The target is Rotatin from Astrocoeniina.

Target sequence: MDDGINANGKRGKILSPAANCSFAVQPFIKKLGHEVEEIRVRALKNILFKLDHKLVCAVDLVHEKQLLINLLKWFNFSNPPLKSEVLRLLQILSKVGSFI

Starting minibinder: MKKKEKKIKKELKEILKELSKVFKKYPDWRKKDDEKMIKEIAYVLYNVFSRYKDLFESEDSEDEDAIWMREQHEFLAKEIIKQ

Structure prediction before any mutation:
């Protein structure tokens, strides 16, 4: 198991290694804002799949400003698909952010 | 790094707290496809963006995210008025 960052800026042994988990999601965070709807949909499904299977942790995602921006952009597209899944992701992030 | 980074982290936390309050009001939102919750989330986000604009501002005037953010404030305001 990978070492994490402890409370003084480095985490101890936790399921969510900070830098590597966040880096693995970064390309999909960018794609959430893509012009092509199918690309946005696949990125959303990928991020949720990784969260649902604990491949990444929400704690590592709450610091990603671009993630929040791109989820908001989702609602500005005409008749956006998967609105409930976007809200589910926002709910996951909001629960973690309220406790940190 | 810079004071701006610390401020951004604090503002992200505040946004997430505001969202958490909205989701607590609508515990069955996924079952109901709740348009009222969607409108309330948009209203919360508009108010948060207005209070924490530094989170979404860029020093570069050509920054696509900064331009997009200004457009979203206008769009959200129109959606709220239209309702």
């Amino acid at each position: 198991m990978d070492d994490g960052i402890n409370a003084n800026g480095k985490r101890g042994k936790i399921l969510s290694p900070a830098a590597n988990c966040s880096f693995a999601v970064q390309p999909f965070i960018k794609k959430l804002g893509h012009e092509v709807e199918e690309i946005r949909v696949r990125a959303l499904k990928n991020i949720l799949f990784k969260l649902d299977h604990k491949l990444v942790c929400a704690v590592d995602l709450v610091h990603e400003k671009q993630l929040l921006i791109n989820l908001l952009k989702w609602f500005n597209f005409s008749n956006p698909p998967l609105k409930s899944e976007v809200l589910r992701l926002l709910q996951i992030l909001s629960k973690v952010g309220s406790f940190i | 790094m810079k004071k701006k980074e610390k401020k951004i982290k604090k503002e992200l936390k505040e946004i997430l707290k505001e969202l958490s309050k909205v989701f607590k009001k609508y515990p069955d939102w996924r079952k109901k496809d709740d348009e009222k919750m969607i409108k309330e989330i948009a209203y919360v986000l508009y108010n948060v963006f207005s209070r924490y604009k530094d989170l979404f501002e860029s020093e570069d005037s050509e920054d696509e995210d900064a331009i997009w953010m200004r457009e979203q404030h206008e769009f959200l305001a129109k959606e709220i008025i239209k309702q």

All structures and binding effects here are model predictions, and experiments might show otherwise.

## Mutant 1

Given leucine in place of Phe23, valine in place of Phe56 and leucine in place of Glu57, the binder is predicted to bind worse. Neither this mutant nor the starting design docks reliably, so contacts offer no explanation. The starting design remains the reference.

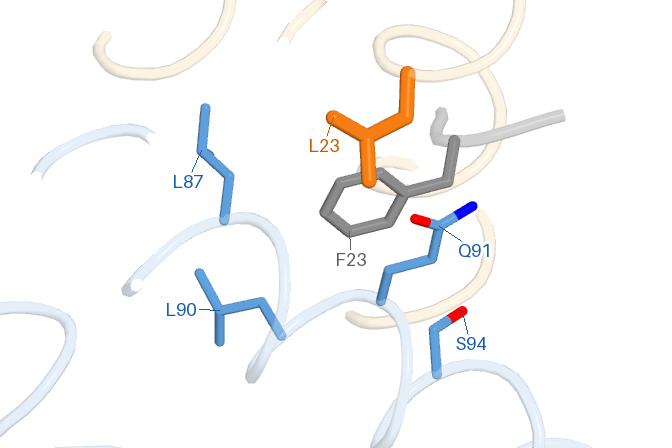
Leucine (orange) in place of binder Phe23 (gray), with target Leu87, Leu90, Gln91 and Ser94 (blue). The close-ups each come from a single predicted structure, whose polar contacts are dashed; the text follows the consensus of the predictions, so the two can differ.

## Mutant 2

The form with glutamate in place of Leu12, isoleucine in place of Trp29 and tyrosine in place of Gln72 performs worse than the reference in the model. Its placement is too uncertain to say why.

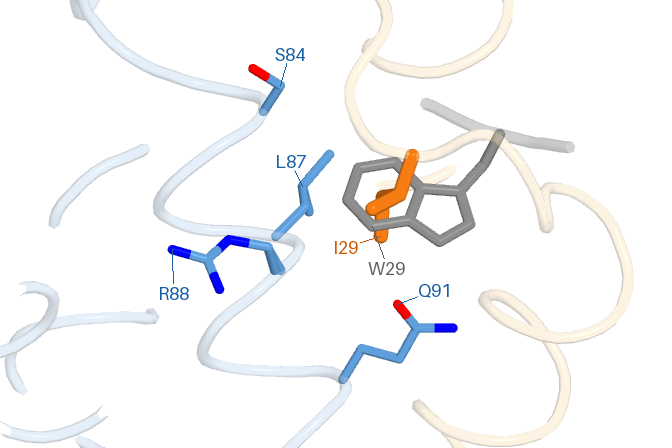
Isoleucine in place of Trp29, with target Ser84, Leu87, Arg88 and Gln91.

## Mutant 3

Once it has asparagine in place of Phe23, tyrosine in place of Trp29 and glycine in place of Ile41, the binder is expected to grip more loosely. There is still no dependable interface to interpret.

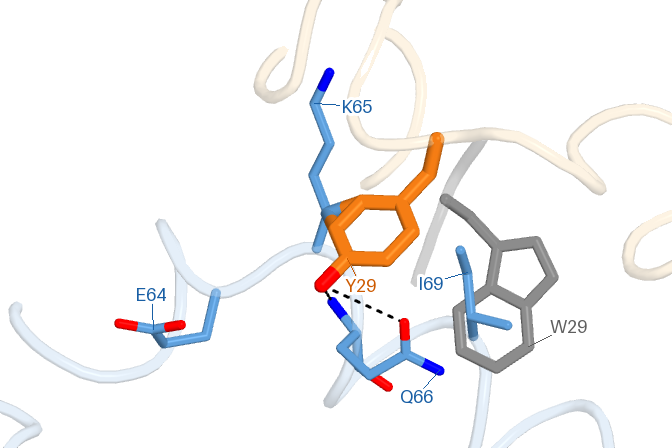
Tyrosine in place of Trp29, the old binder overlaid on the new pose, with target Glu64, Lys65, Gln66 and Ile69.

## Mutant 4

According to the prediction, tryptophan in place of both Phe23 and Ile41 makes the binder worse at holding the target. The larger side chains leave its position unresolved.

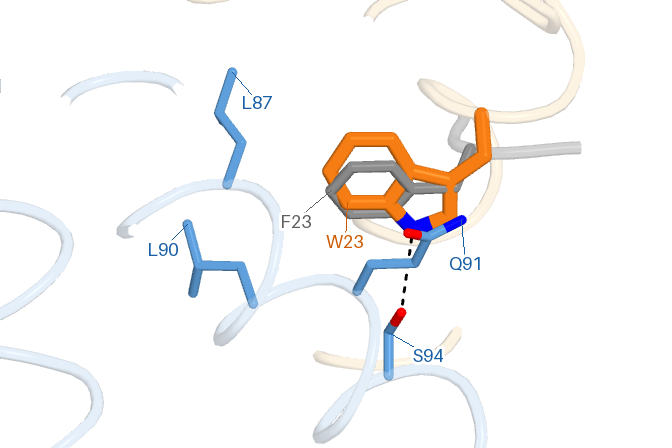
Tryptophan in place of Phe23, with target Leu87, Leu90, Gln91 and Ser94.

## Mutant 5

Carrying arginine in place of Lys9 and valine in place of Leu55, the binder is impaired in predicted binding. Both mutations are conservative, and no trustworthy contacts explain the drop.

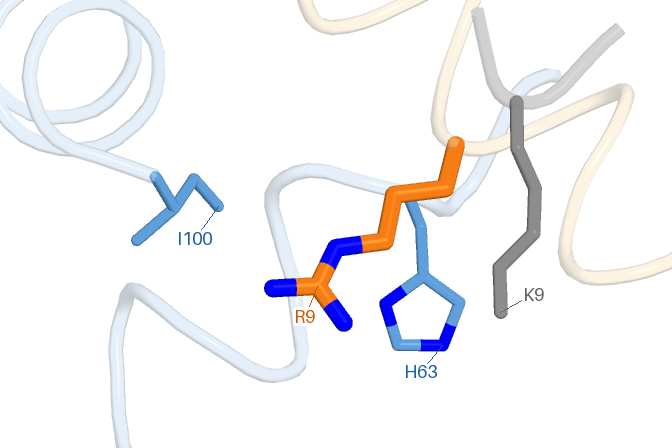
Arginine in place of Lys9, with target His63 and Ile100.

## Mutant 6

Given arginine in place of Lys17, isoleucine in place of Gln72 and tyrosine in place of Ile80, the binder is predicted to bind far better. A well-defined pose appears. On helix 3, Ile72 rests against target Leu72 and Lys73, while Arg17 on helix 1 meets target Ser98. Tyr80 makes no lasting contact.

Isoleucine plausibly suits the leucine and the lysine's hydrocarbon stem better than polar glutamine does, but its effect is not isolated. All three mutations enter the reference.

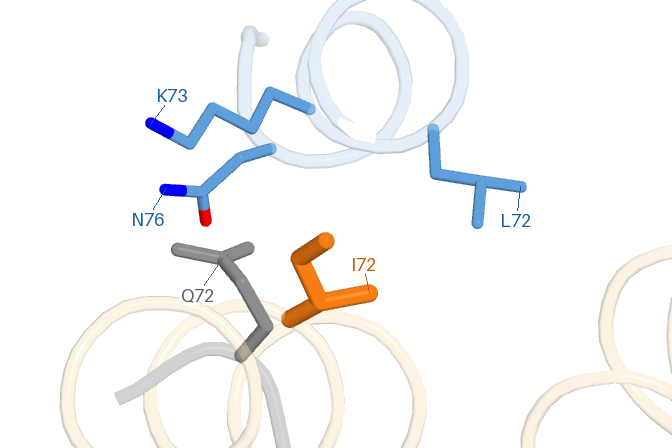
Isoleucine in place of Gln72, with target Leu72, Lys73 and Asn76.

## Mutant 7

The form with alanine in place of Glu71, valine in place of Ile72 and isoleucine in place of binder Phe75 performs far worse in the model, and no longer docks reliably. The old residues touch target Leu72, Lys73, Phe75 and Asn76, a patch the smaller replacements may cover poorly.

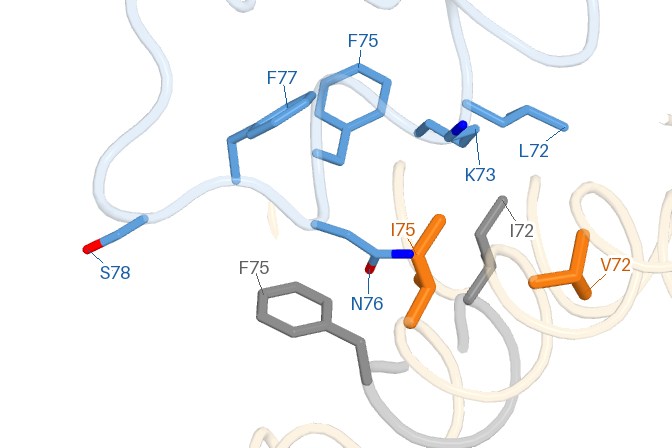
Isoleucine in place of binder Phe75 and valine in place of Ile72, with target Leu72, Lys73, Phe75 and Asn76.

## Mutant 8

Once it has glutamate in place of Ile38, phenylalanine in place of Trp68 and leucine in place of its Phe75, the binder is expected to grip far more loosely. Glu38 forms a salt bridge with target Lys83 but gives up target Leu87. Phe68 keeps tryptophan's partners, whereas Leu75 loses target Phe75. Binder Ile15 and Ile72 also leave target Leu72. The lost hydrophobic packing seems to outweigh the new charge pair.

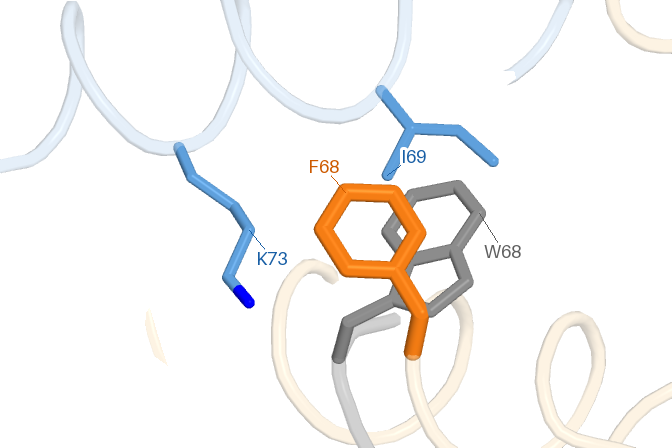
Phenylalanine in place of Trp68, with target Ile69 and Lys73.

## Mutant 9

According to the prediction, lysine in place of Glu5, tryptophan in place of Leu12 and asparagine in place of Phe23 make the binder far worse at holding the target. The pose becomes uncertain. In the reference, Glu5 pairs with target Lys65, Leu12 lies against target Lys65 and Leu68, and Phe23 covers target Leu87, Leu90 and Gln91. Charge reversal, crowding and lost aromatic packing could each contribute.

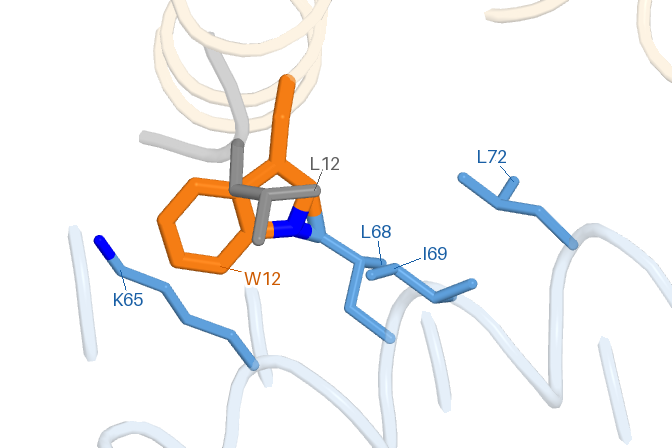
Tryptophan in place of Leu12, with target Lys65, Leu68, Ile69 and Leu72.

## Mutant 10

Carrying tyrosine in place of Leu12 and valine in place of Lys13, the binder is greatly impaired in predicted binding and has no settled placement. Tyrosine may be too bulky beside target Lys65 and Leu68, and valine's side chain cannot reproduce lysine's hydrogen bond to the backbone of target Ile100.

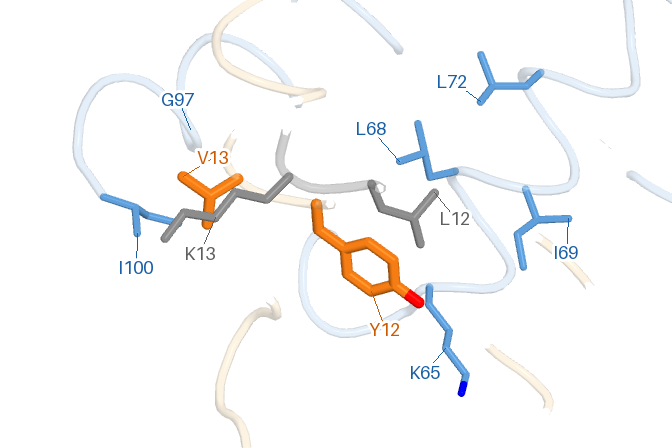
Tyrosine in place of Leu12 and valine in place of Lys13, with target Lys65, Leu68 and Ile100.

## Mutant 11

Given tryptophan in place of Leu12 and isoleucine in place of Leu16, the binder is predicted to bind far worse. Trp12 spreads onto target Val62, His63 and Glu64, hydrogen bonding to the valine's backbone, but Ile16 loses target Leu68 and Leu93. The binder shifts, gaining some contacts while Ile15 leaves target Leu72 and Trp29 leaves target Ser84. The large ring may displace helix 1.

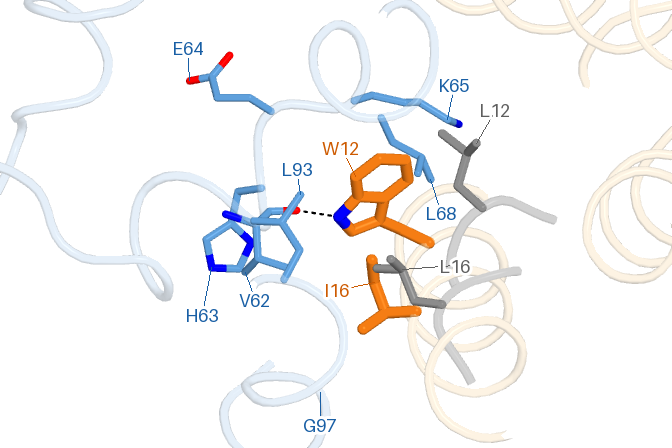
Isoleucine in place of Leu16 and tryptophan in place of Leu12, with target Val62, Lys65, Leu68 and Leu93.

## Mutant 12

The form with asparagine in place of both Ser20 and binder Phe75 performs better than the reference in the model. Asn20 keeps serine's contact with target Ser94 and adds a hydrogen bond to target Ser98. Asn75 trades packing against target Phe75 for hydrogen bonds to that residue's backbone and to target Asn76. Amides appear to suit these polar groups, although neither mutation is tested alone. Both join the reference.

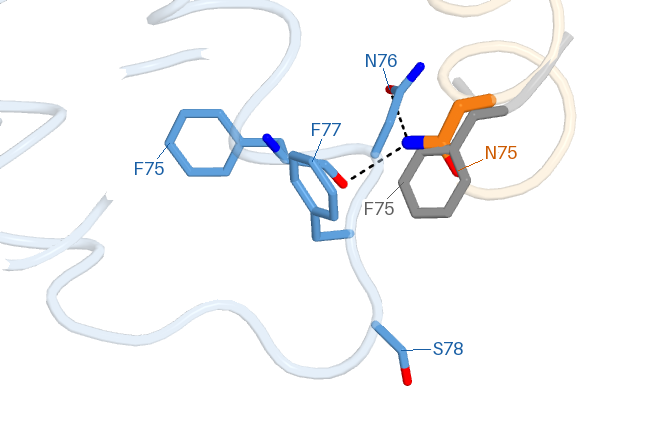
Asparagine in place of binder Phe75, with target Phe75, Asn76, Phe77 and Ser78.

## Mutant 13

Once it has phenylalanine in place of Lys13 and glutamate in place of Trp68, the binder is expected to grip far more loosely. Phe13 touches target Val62, Gly97 and Ile100 but forfeits the backbone hydrogen bond. Glu68 exchanges packing against target Ile69 for a salt bridge with target Lys73, and Asn75 loses its bond to the target backbone. The new contacts apparently fail to compensate.

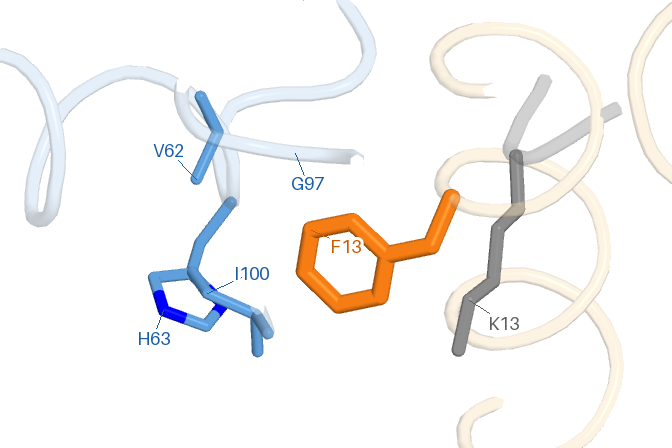
Phenylalanine in place of Lys13, with target Val62, His63, Gly97 and Ile100.

## Mutant 14

According to the prediction, lysine in place of both binder Glu64 and Glu79 makes it about as good at holding the target. Neither glutamate has a steady partner, and of the lysines only Lys79 grazes the target, around Ser78. Packing around target Phe75 increases while Asn75 loses its bond to that backbone, possibly an even trade. The reference is kept.

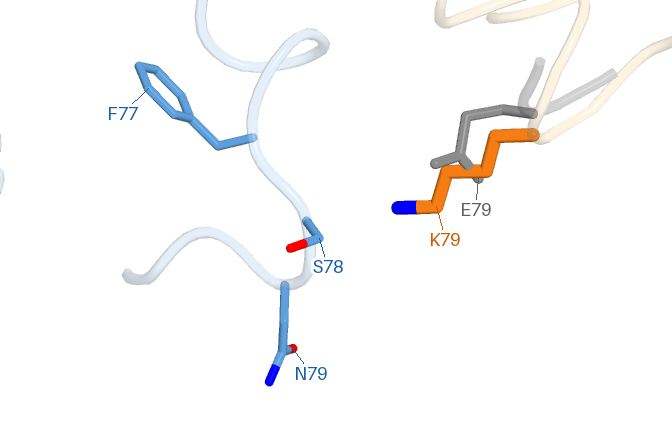
Lysine in place of Glu79, with target Phe77, Ser78 and Asn79.

## Mutant 15

Carrying lysine in place of Arg51, glutamate in place of Trp68 and leucine in place of Gln83, the binder is greatly impaired in predicted binding. Positions 51 and 83 stay off the interface. Glu68 still touches target Ile69 and adds a hydrogen bond to target Gln66 and a salt bridge with target Lys73, so contacts alone do not explain the loss. Stripping water from a carboxylate beside isoleucine may be costly.

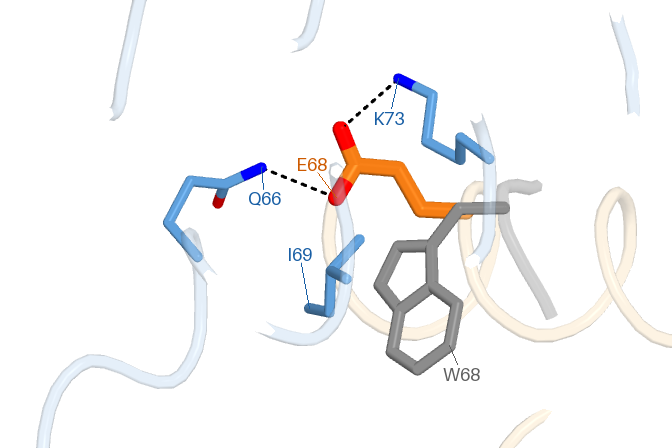
Glutamate in place of Trp68, with target Gln66, Ile69 and Lys73.

## Mutant 16

Given alanine in place of Leu19 and asparagine in place of Glu71, the binder is predicted to bind far worse. Position 19 loses its light touch on target Leu90, and position 71 its backbone hydrogen bond to target Asn76. The pose moves, taking Leu12 off target Leu68, and Ile15 and Leu45 off target Leu72. Leu19 may brace the helices despite little direct contact.

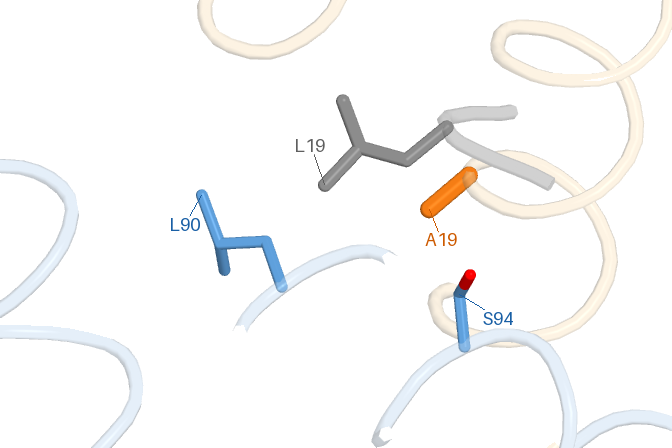
Alanine in place of Leu19, with target Leu90 and Ser94.

## Mutant 17

The form with phenylalanine in place of Ile8 and isoleucine in place of Met69 performs worse in the model. Where Ile8 only brushes target Lys65, Phe8 lies against both it and target Ile69. Binder position 69 stays clear of the target. Ile15 loses target Leu72, which may outweigh the added packing here and around target Phe75.

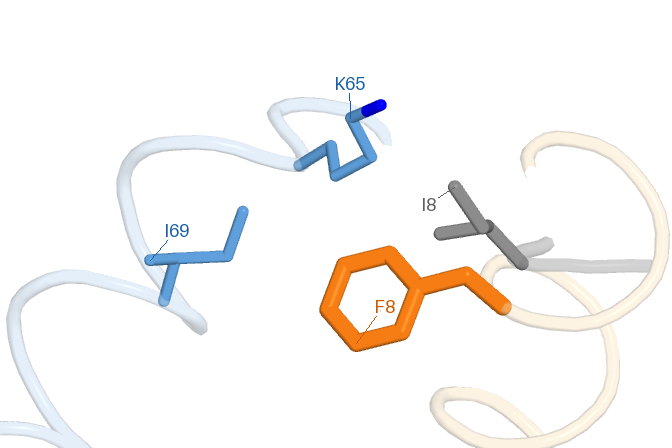
Phenylalanine in place of Ile8, with target Lys65 and Ile69.

## Mutant 18

Once it has asparagine in place of Leu19 and isoleucine in place of Leu45, the binder is expected to grip far more loosely. Asn19 only grazes target Ser94, and Ile45 scarcely reaches target Leu72, where leucine packs. The binder shifts, separating Leu12 from target Leu68 and Ile15 from target Leu72. Added polarity or altered branching may disturb this hydrophobic face.

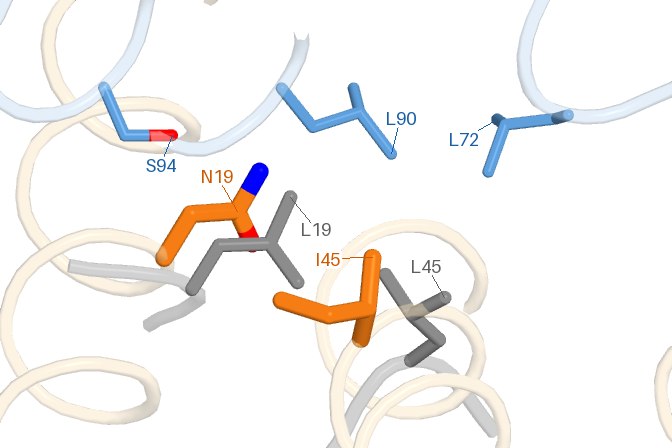
Isoleucine in place of Leu45 and asparagine in place of Leu19, with target Leu72, Leu90 and Ser94.

## The design and its interface

Mutant 12 is the best overall, with far better predicted binding than the start. It carries Arg17, Asn20, Ile72, Asn75 and Tyr80.

Final sequence: MKKKEKKIKKELKEILRELNKVFKKYPDWRKKDDEKMIKEIAYVLYNVFSRYKDLFESEDSEDEDAIWMREIHENLAKEYIKQ

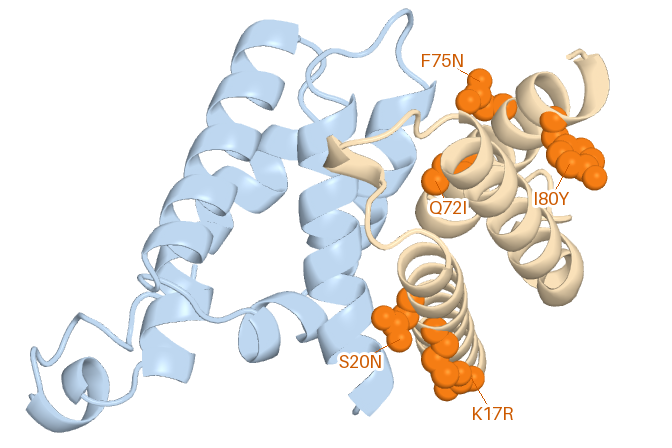
The final complex, with the target pale blue, the binder pale orange and side chains that differ from the start as orange spheres.

The predictions favor an aliphatic center, with binder Leu12 and Leu16 against target Leu68, and binder Ile15, Leu45 and Ile72 around target Leu72. Beside it, binder Phe23, Trp29 and Ile38 cover target Leu87, and Trp68 covers target Ile69. At the edges they favor hydrogen-bonding side chains: Lys13 for the backbone of target Ile100, Asn20 for target Ser98, and Asn75 for target Asn76 and the adjoining backbone.

They disfavor designs with large aromatics at binder position 12, nonpolar residues at 13, small or polar residues at 19, or glutamate at 38 or 68, even when it forms a salt bridge. Since the mutations come in groups, these preferences are inferences. A recurring warning is lost packing on target Leu72, which accompanies weaker predicted binding even when new contacts form elsewhere.